A surface crowded with charges of both signs is a difficult one to complement: a side chain that pairs with one residue may be repelled by its neighbour, and any polar group that gets buried needs a partner to replace the water it loses. The site on this bacterial DUF559 domain-containing protein posed that problem, with acidic, basic and hydrophobic residues interspersed across helices, strands and loops.

The target sequence was: MKQRAQDLRRNMTDAENRMWYYLRNRRLDGYKFVREHVIGNYIADFVCREKKLIVEIDGGQHMDAIAYDSFRTKELESRGYRVLRIWNHEVFTNIQGVMDSILNLLKT

The starting binder, a nanobody (VHH), was: EVQVVESGGGLVQPGGSLRLSCAASGFSSGFTSRHVAWYRQAPGNQHERVAIISRRGAAAYPDSVKGRFTISRDNAKNTGYLQMNSLKSEDTAVYYCARIDGRDSGPYGYAIWGQGTQVTVSS

The predicted pose of the binder on its target:
Amino acid sequence: MKQRAQDLRRNMTDAENRMWYYLRNRRLDGYKFVREHVIGNYIADFVCREKKLIVEIDGGQHMDAIAYDSFRTKELESRGYRVLRIWNHEVFTNIQGVMDSILNLLKT
Amino acid sequence: EVQVVESGGGLVQPGGSLRLSCAASGFSSGFTSRHVAWYRQAPGNQHERVAIISRRGAAAYPDSVKGRFTISRDNAKNTGYLQMNSLKSEDTAVYYCARIDGRDSGPYGYAIWGQGTQVTVSS
């Protein structure tokens, strides 16, 4: 139980750091991302403020968290943001596909 | 392996102040890698988040405590703090500290909870 919980926490942190590696310093087609950006009562993982795009990493979430995610998404969308959620394993197994998805939304 | 212990609760009169502390122990990744949050629960109620702070110091609060509560962290000491001012009877609750290792998805994600510390605001 303890080891599995530690592995899950480490995997999410690693996925966030890997995502940031590809987003930082305008590396994705010159778009500026900030991480841990406050929007209302929430902190968003990665935000391109110019395009109002929020990118967040999903993984192993509890079923009760799904209801909170729906409410949170509606609050962020009411402020004009689009929310893209990426499975954490995709960050490790298909980073190019992840970056393509983000870029497609940025160019919309 | 990582443990969270809340302290600093107690009995105060309306209008009073308390400062809660949240100590993390274990390996070096206690509070330093992710968000630190404070939640509270009164009997019969659901958990309510009253503050969250990122590793880089970005802080957010619900309207119910904004302007009265201030979250801070000392990463060198693996300690988080909640300064509560202008306390009201409705602030009476058990307060819990959490580390949120994933994205900001509420109390059910990757949070680590301590046993809580009781805050009672009563004349």

Every effect on binding described here was computed from predicted structures, with nothing measured. Each step altered the working design, meaning the best variant so far, and was compared with it. Numbering runs sequentially along each chain, not by an antibody scheme, and residues belong to the nanobody unless labelled as the target's.

The first step, S54Q in CDR2, weakened predicted binding. S54 had hydrogen-bonded to target E36 while resting against that residue and target I43. The glutamine variant could not be placed reliably, so its contacts were unknown, but the longer side chain may have overshot a partner that serine reached at close range.

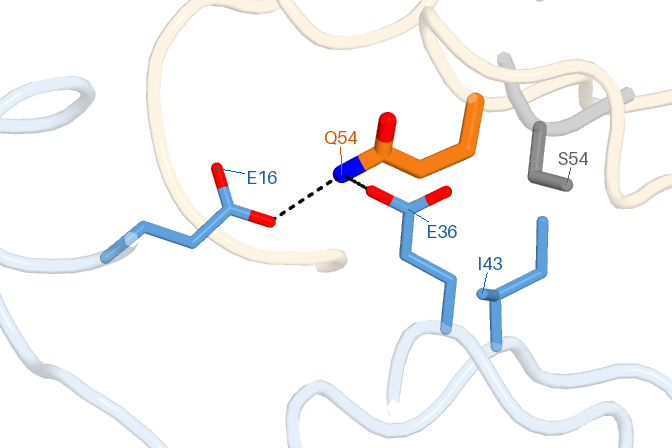
S54Q with target E16, E36 and I43, showing the old side chain in gray, the new one in orange and the target's residues in blue. In every panel, a dashed line is a polar contact in that particular model; the text counts only contacts that most of the models share.

I52R, also in CDR2, was predicted to be deleterious. I52 had made a hydrophobic contact with target I43, and with arginine no trustworthy binding geometry emerged. A long, charged side chain was probably a poor substitute against this nonpolar spot.

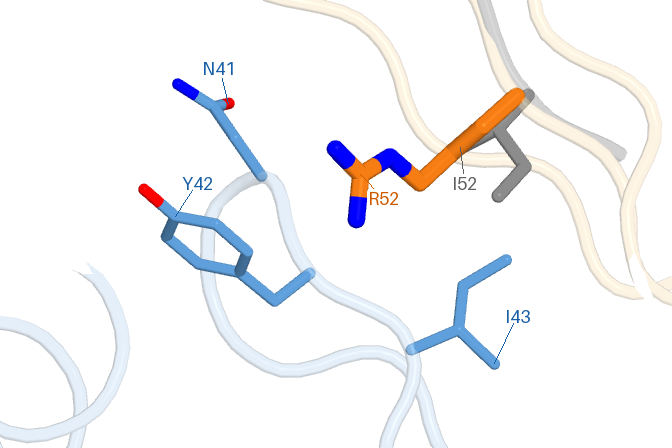
I52R beside target N41, Y42 and I43.

In CDR3, R103Y had a positive predicted effect and entered the working design. R103 had formed salt bridges with target E56, D58 and D69, but also lay near the like charges of target R72 and R85. Tyrosine packed against target E56, D58, R72 and R85 and hydrogen-bonded to target D69 and R85. In this background, a large neutral side chain with a polar tip may have been a useful compromise between the pocket's opposing charges. Elsewhere, F31 gained contact with target R9, and D104 with target Y42.

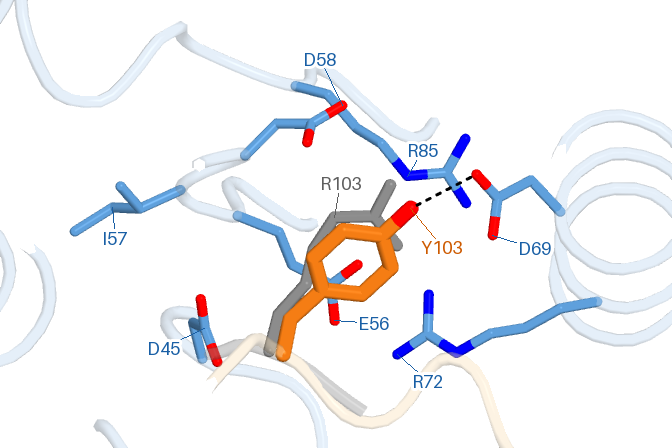
R103Y among target E56, D58, D69, R72 and R85.

Computed binding fell sharply with R56W+A58M in CDR2. Although close in space and charge to target R35, R56 had held target E36 through a salt bridge and a backbone hydrogen bond, and A58 had touched the same glutamate. The bulkier pair gave no dependable model of the complex, and this step alone could not assign the loss to either change.

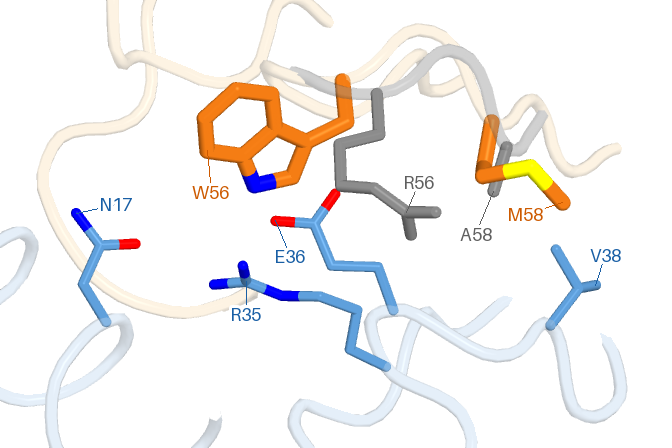
R56W+A58M with target N17, R35, E36 and V38.

G102I in CDR3 made predicted binding much weaker. The glycine had only grazed target M12, and the isoleucine variant's placement was uncertain. With so little direct contact to lose, the likelier explanation was a lack of room, or a loop conformation that depended on glycine's backbone freedom.

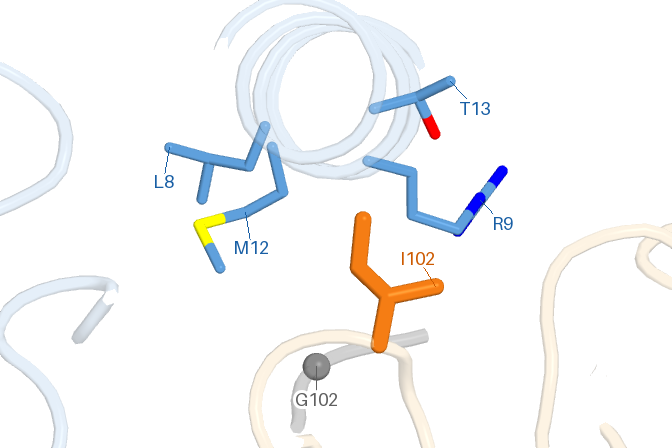
G102I near target L8, R9, M12 and T13.

For R55K+G102A, spanning CDR2 and CDR3, the predicted effect was strongly negative. R55 had offered a hydrogen bond to target T13 and a salt bridge to target E16, while the variant yielded no credible bound arrangement. Lysine retains the charge but lacks arginine's reach and spread of donors, and even a methyl group might disturb the loop at 102. Either change could have been responsible.

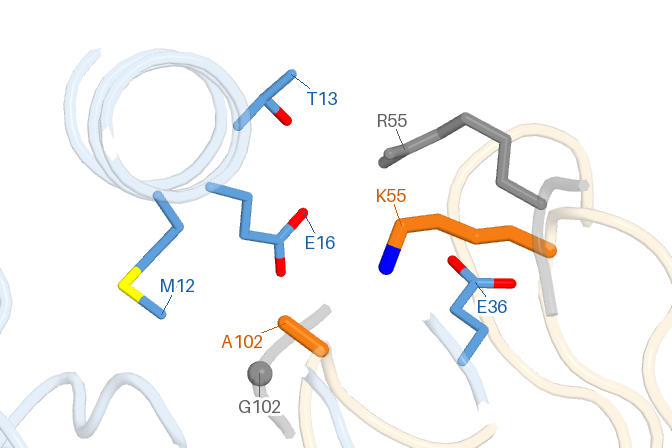
R55K+G102A with target M12, T13, E16 and E36.

R34K in CDR1 was predicted to be neutral, and the working design kept arginine. Lysine preserved the salt bridges to target E16 and D45 and also lay against the glutamate. Positive charge seemed to matter more here than the group carrying it.

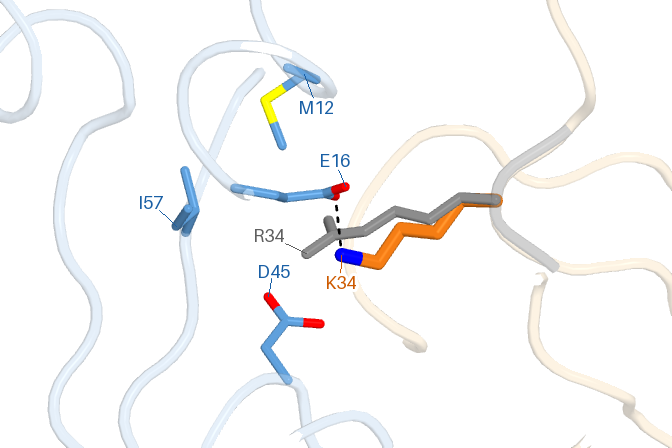
R34K beside target M12, E16, D45 and I57.

With F31E+D101F, computed binding went up, and both changes were carried forward. Previously, F31 in CDR1 had leaned on target R9, while D101 in CDR3 supplied a salt bridge to it. Afterwards, E31 made the salt bridge and F101 lay against the arginine, joined by Y110. The acid and the ring had effectively traded places, perhaps giving each a better approach to a residue that offers both a charge and a packing surface. The gain belonged to the pair, since neither change was tested alone.

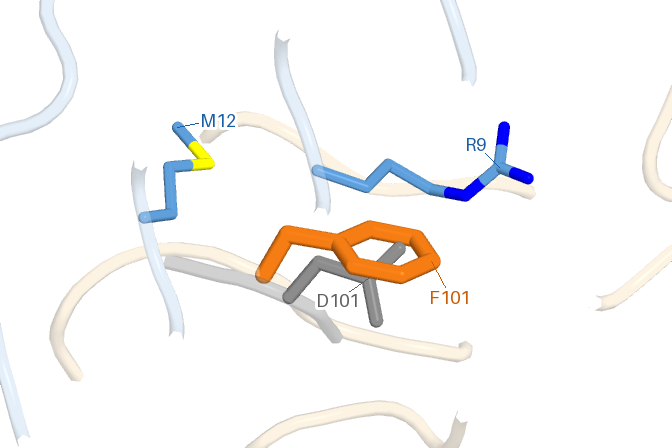
D101F with target R9 and M12.

S28T in CDR1 left predicted binding about the same and was not retained. Serine had skimmed target Q6 and R10, whereas threonine made fuller contact with target Q6. The extra methyl group apparently added little at this lightly engaged position.

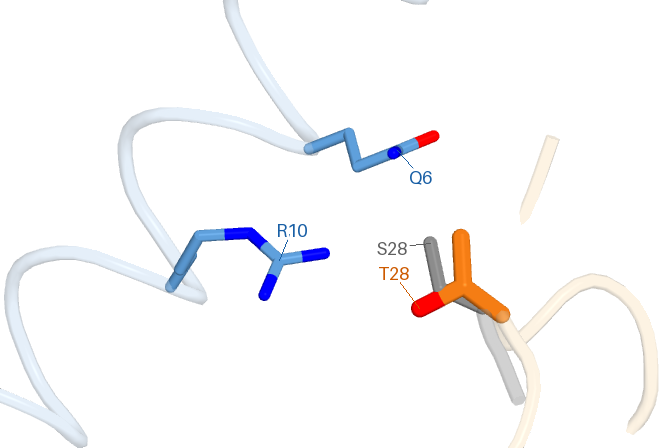
S28T near target Q6 and R10.

The CDR3 pair Y103E+D104W was predicted to be highly deleterious. The packing and hydrogen bonds of Y103 gave way to a marginal contact between glutamate and target R72. D104 had hydrogen-bonded to the backbone of target I43 and, through its own backbone, to target R72; tryptophan instead rested on target D58 and D69. The salt bridge from R56 to target E36 also disappeared. Together, the changes seemed to dismantle a polar network that the new ring could not replace.

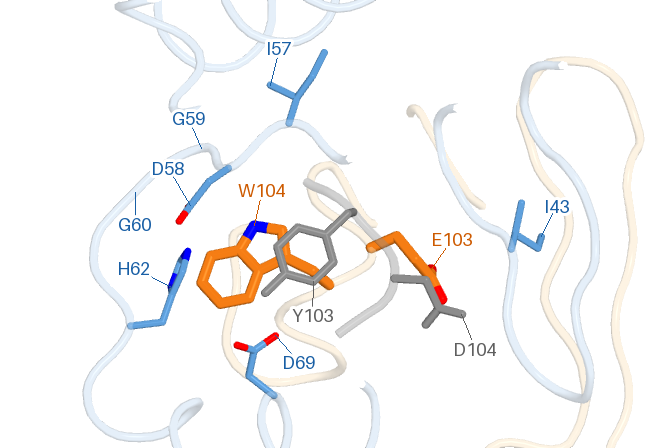
Y103E+D104W with target I43, I57, D58, H62 and D69.

Y103R strengthened predicted binding, returning arginine to the working design. In place of tyrosine's hydrogen bonds, it formed salt bridges with target D58 and D69, and it packed against target E56 and R85 despite the nearby positive charges. S105 gained a hydrogen bond to target D69, and A60 a contact with target V38. The earlier preference had therefore reversed once F31E+D101F was present. That pair may have altered how CDR3 sat, although the contacts did not fully explain the reversal.

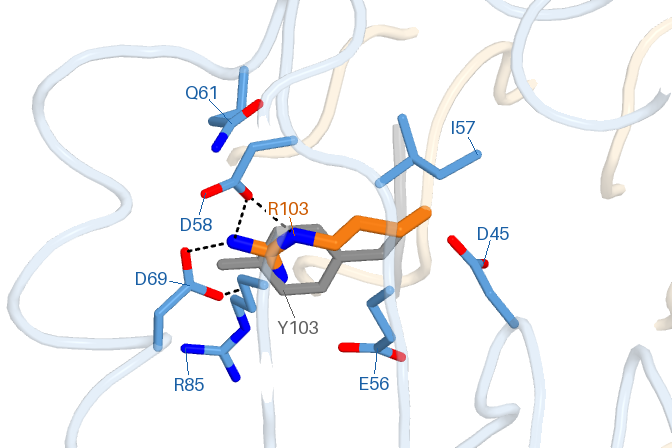
Y103R among target D45, E56, D58, D69 and R85.

Computed binding went down with H35Y+R103S. In CDR1, tyrosine touched target I43 as histidine had. Serine at 103, however, lost the salt bridges and scarcely reached target D45 and I57. The backbone hydrogen bond from R56 to target E36 went too, along with the recently gained A60 and S105 contacts. This pattern pointed toward position 103, without separating the two changes.

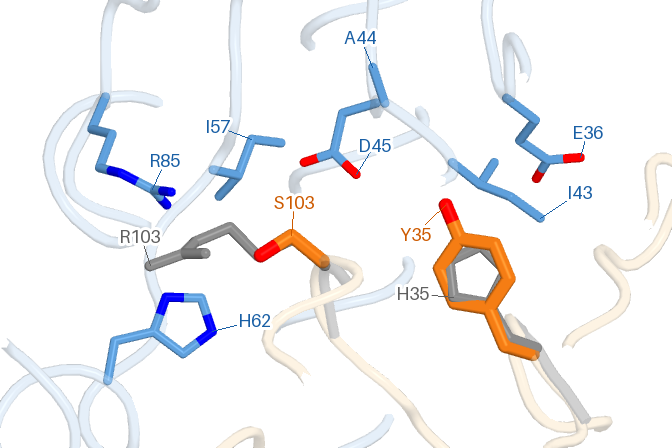
H35Y+R103S with target E36, I43, D45, I57 and R85.

On its own, R56W had no appreciable predicted effect and was not adopted. Tryptophan kept the packing against target R35 and E36, giving up arginine's polar bonds to the glutamate but also its repulsion from target R35. S54 and S105 lost their hydrogen bonds, while R34 and H35 gained contact with target E36, so gains and losses may have cancelled. This tolerance cast suspicion on A58M, or the combination, in the earlier R56W+A58M step, though the background had since changed.

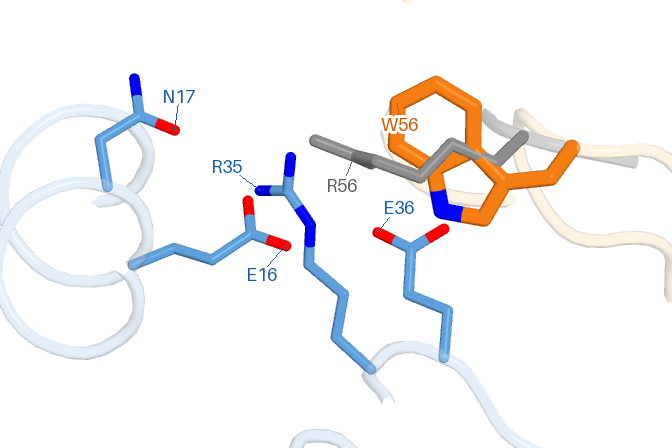
R56W beside target E16, N17, R35 and E36.

E31W+H35L, both in CDR1, had a negative predicted effect. Tryptophan contacted target R9 and T13 and hydrogen-bonded to the latter, but the salt bridge to target R9 was gone. Leucine made only glancing contact with target I43, where histidine had packed. A60 also lost target V38, and S105 its bond to target D69. The added aromatic surface apparently fell short of covering these combined losses.

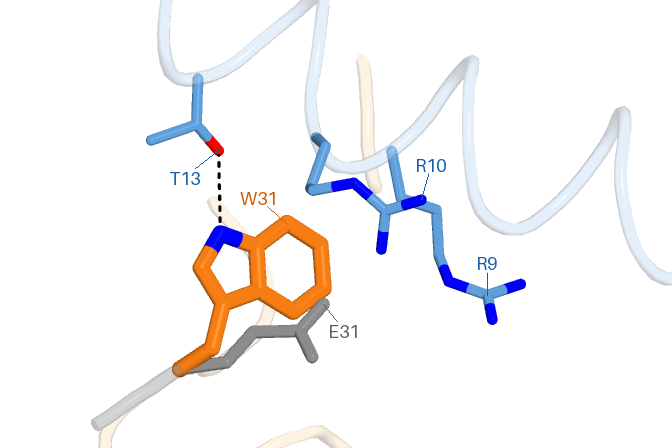
E31W with target R9, R10 and T13.

Predicted binding was weaker after E31F+F101G. Phenylalanine at 31 still touched target R9 but could not pair with its charge, and glycine at 101 hardly reached it. New hydrogen bonds from D104 to target Y68 and from Y110 to the backbone of target G59 came with losses at S105 and Y108. Target R9 seemed better served by an acid and a ring together than by a ring alone.

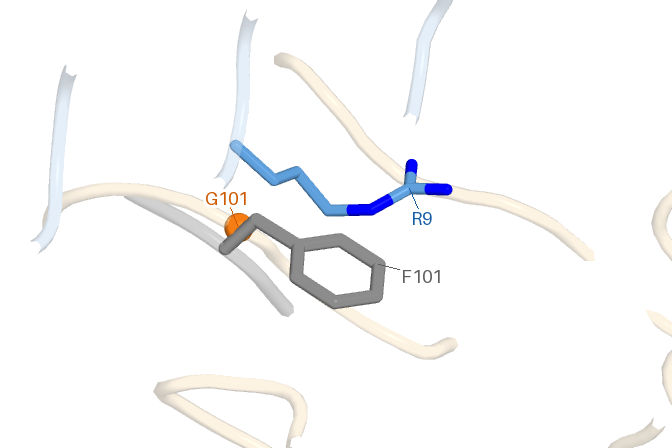
F101G beside target R9.

D104T in CDR3 caused a large drop in computed binding. Threonine kept the hydrogen bond to the backbone of target I43 and added another to target D45, but the backbone bond to target R72 was lost. So were the R56 salt bridge, the S105 hydrogen bond and the contact of A60 with target V38. Such scattered losses suggested that aspartate's shape or charge helped seat the whole nanobody.

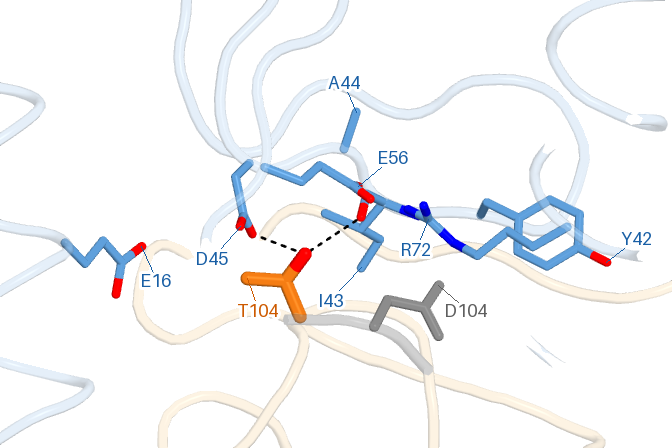
D104T among target Y42, I43, D45 and R72.

The charge reversal R103D was predicted to be strongly deleterious. Aspartate gained a salt bridge to target R85, but forfeited those to target D58 and D69 and faced like charges at target E56 and D69. Neighbouring D104 rearranged its contacts, and P107 came away from target Y68. Despite its arginines, the pocket appeared inhospitable to an acid at this position.

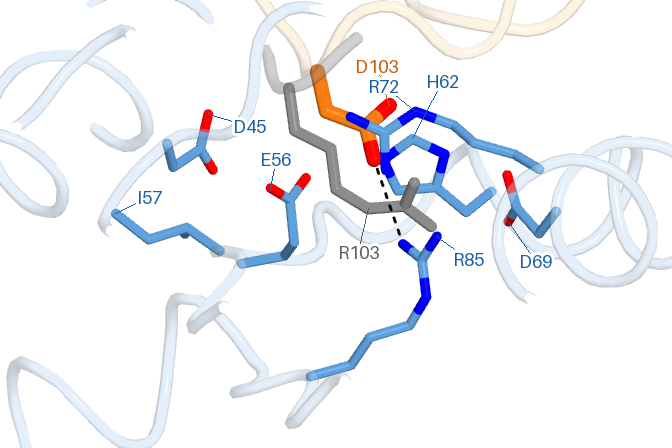
R103D with target D45, E56, D69, R72 and R85.

R103S alone lowered computed binding. Serine retained contact with target E56 but made no salt bridges, and S105 lost its hydrogen bond to target D69. Removing the repulsion from the target's arginines apparently did not repay the loss of reach and charge pairing. This change could thus have accounted for the H35Y+R103S result.

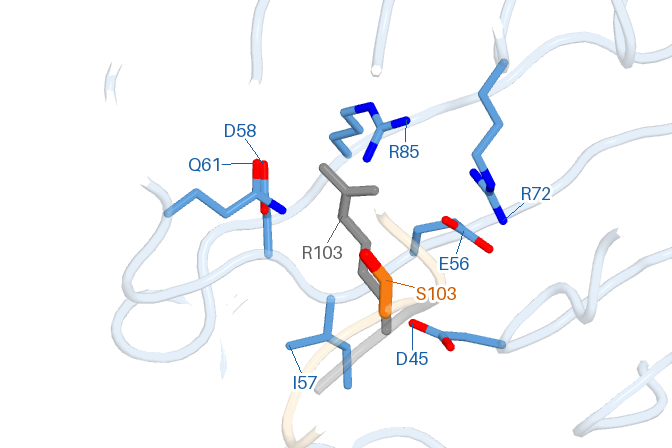
R103S among target E56, D58, R72 and R85.

The predicted effect of A60S in CDR2 was negative. Alanine had nestled against target V38 and N41; serine kept the valine contact and hydrogen-bonded to the backbone of target G40, but no longer packed against target N41. The new bond may not have offset the lost packing and the cost of stripping water from a hydroxyl.

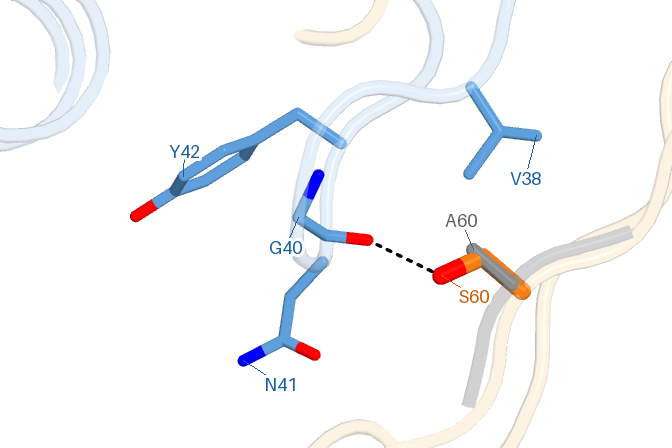
A60S beside target V38, G40, N41 and Y42.

The best design overall was the working design reached at Y103R: EVQVVESGGGLVQPGGSLRLSCAASGFSSGETSRHVAWYRQAPGNQHERVAIISRRGAAAYPDSVKGRFTISRDNAKNTGYLQMNSLKSEDTAVYYCARIFGRDSGPYGYAIWGQGTQVTVSS

It differed from the start only by F31E+D101F, since position 103 had returned to arginine. Its predicted binding was much stronger than that of the start, and its interface was modelled with confidence.

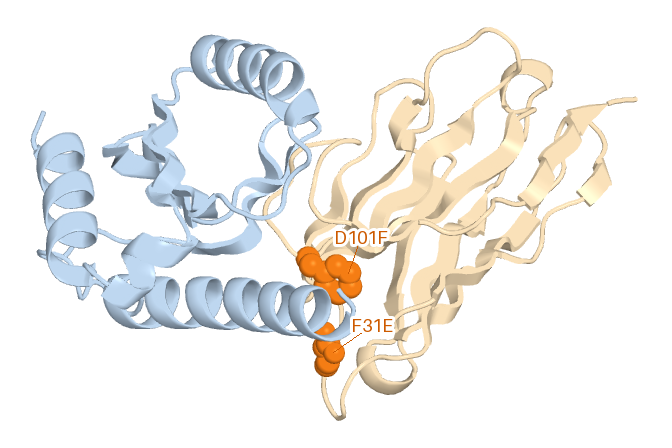
The final complex, with the target in pale blue, the nanobody in pale orange and the side chains of F31E+D101F as orange spheres.

Taken together, the predictions favored an acid at 31 and an aromatic ring at 101, acting jointly on target R9. At 103 they favored a long side chain able to donate hydrogen bonds in the pocket around target E56, D58 and D69: arginine in the final background, tyrosine in the starting one. Aspartate at 104 and glycine at 102 were preferred alongside it, while P107, Y108 and Y110, which were never varied, covered target helical residues including Y68 and L8. The strand surface around target E36, V38 and I43 suited hydrophobic I52, small polar S54 and small nonpolar A60. Target E16 was met by R55 and by either arginine or lysine at 34, and positions 28 and 56 also allowed some latitude.

The predictions disfavored an acid or a short side chain at 103, threonine at 104, added bulk at 102 or 54, arginine at 52, a hydroxyl at 60, and paired changes that left target R9 without an acidic partner. A new hydrogen bond was no guarantee of stronger predicted binding when it came at the expense of existing contacts.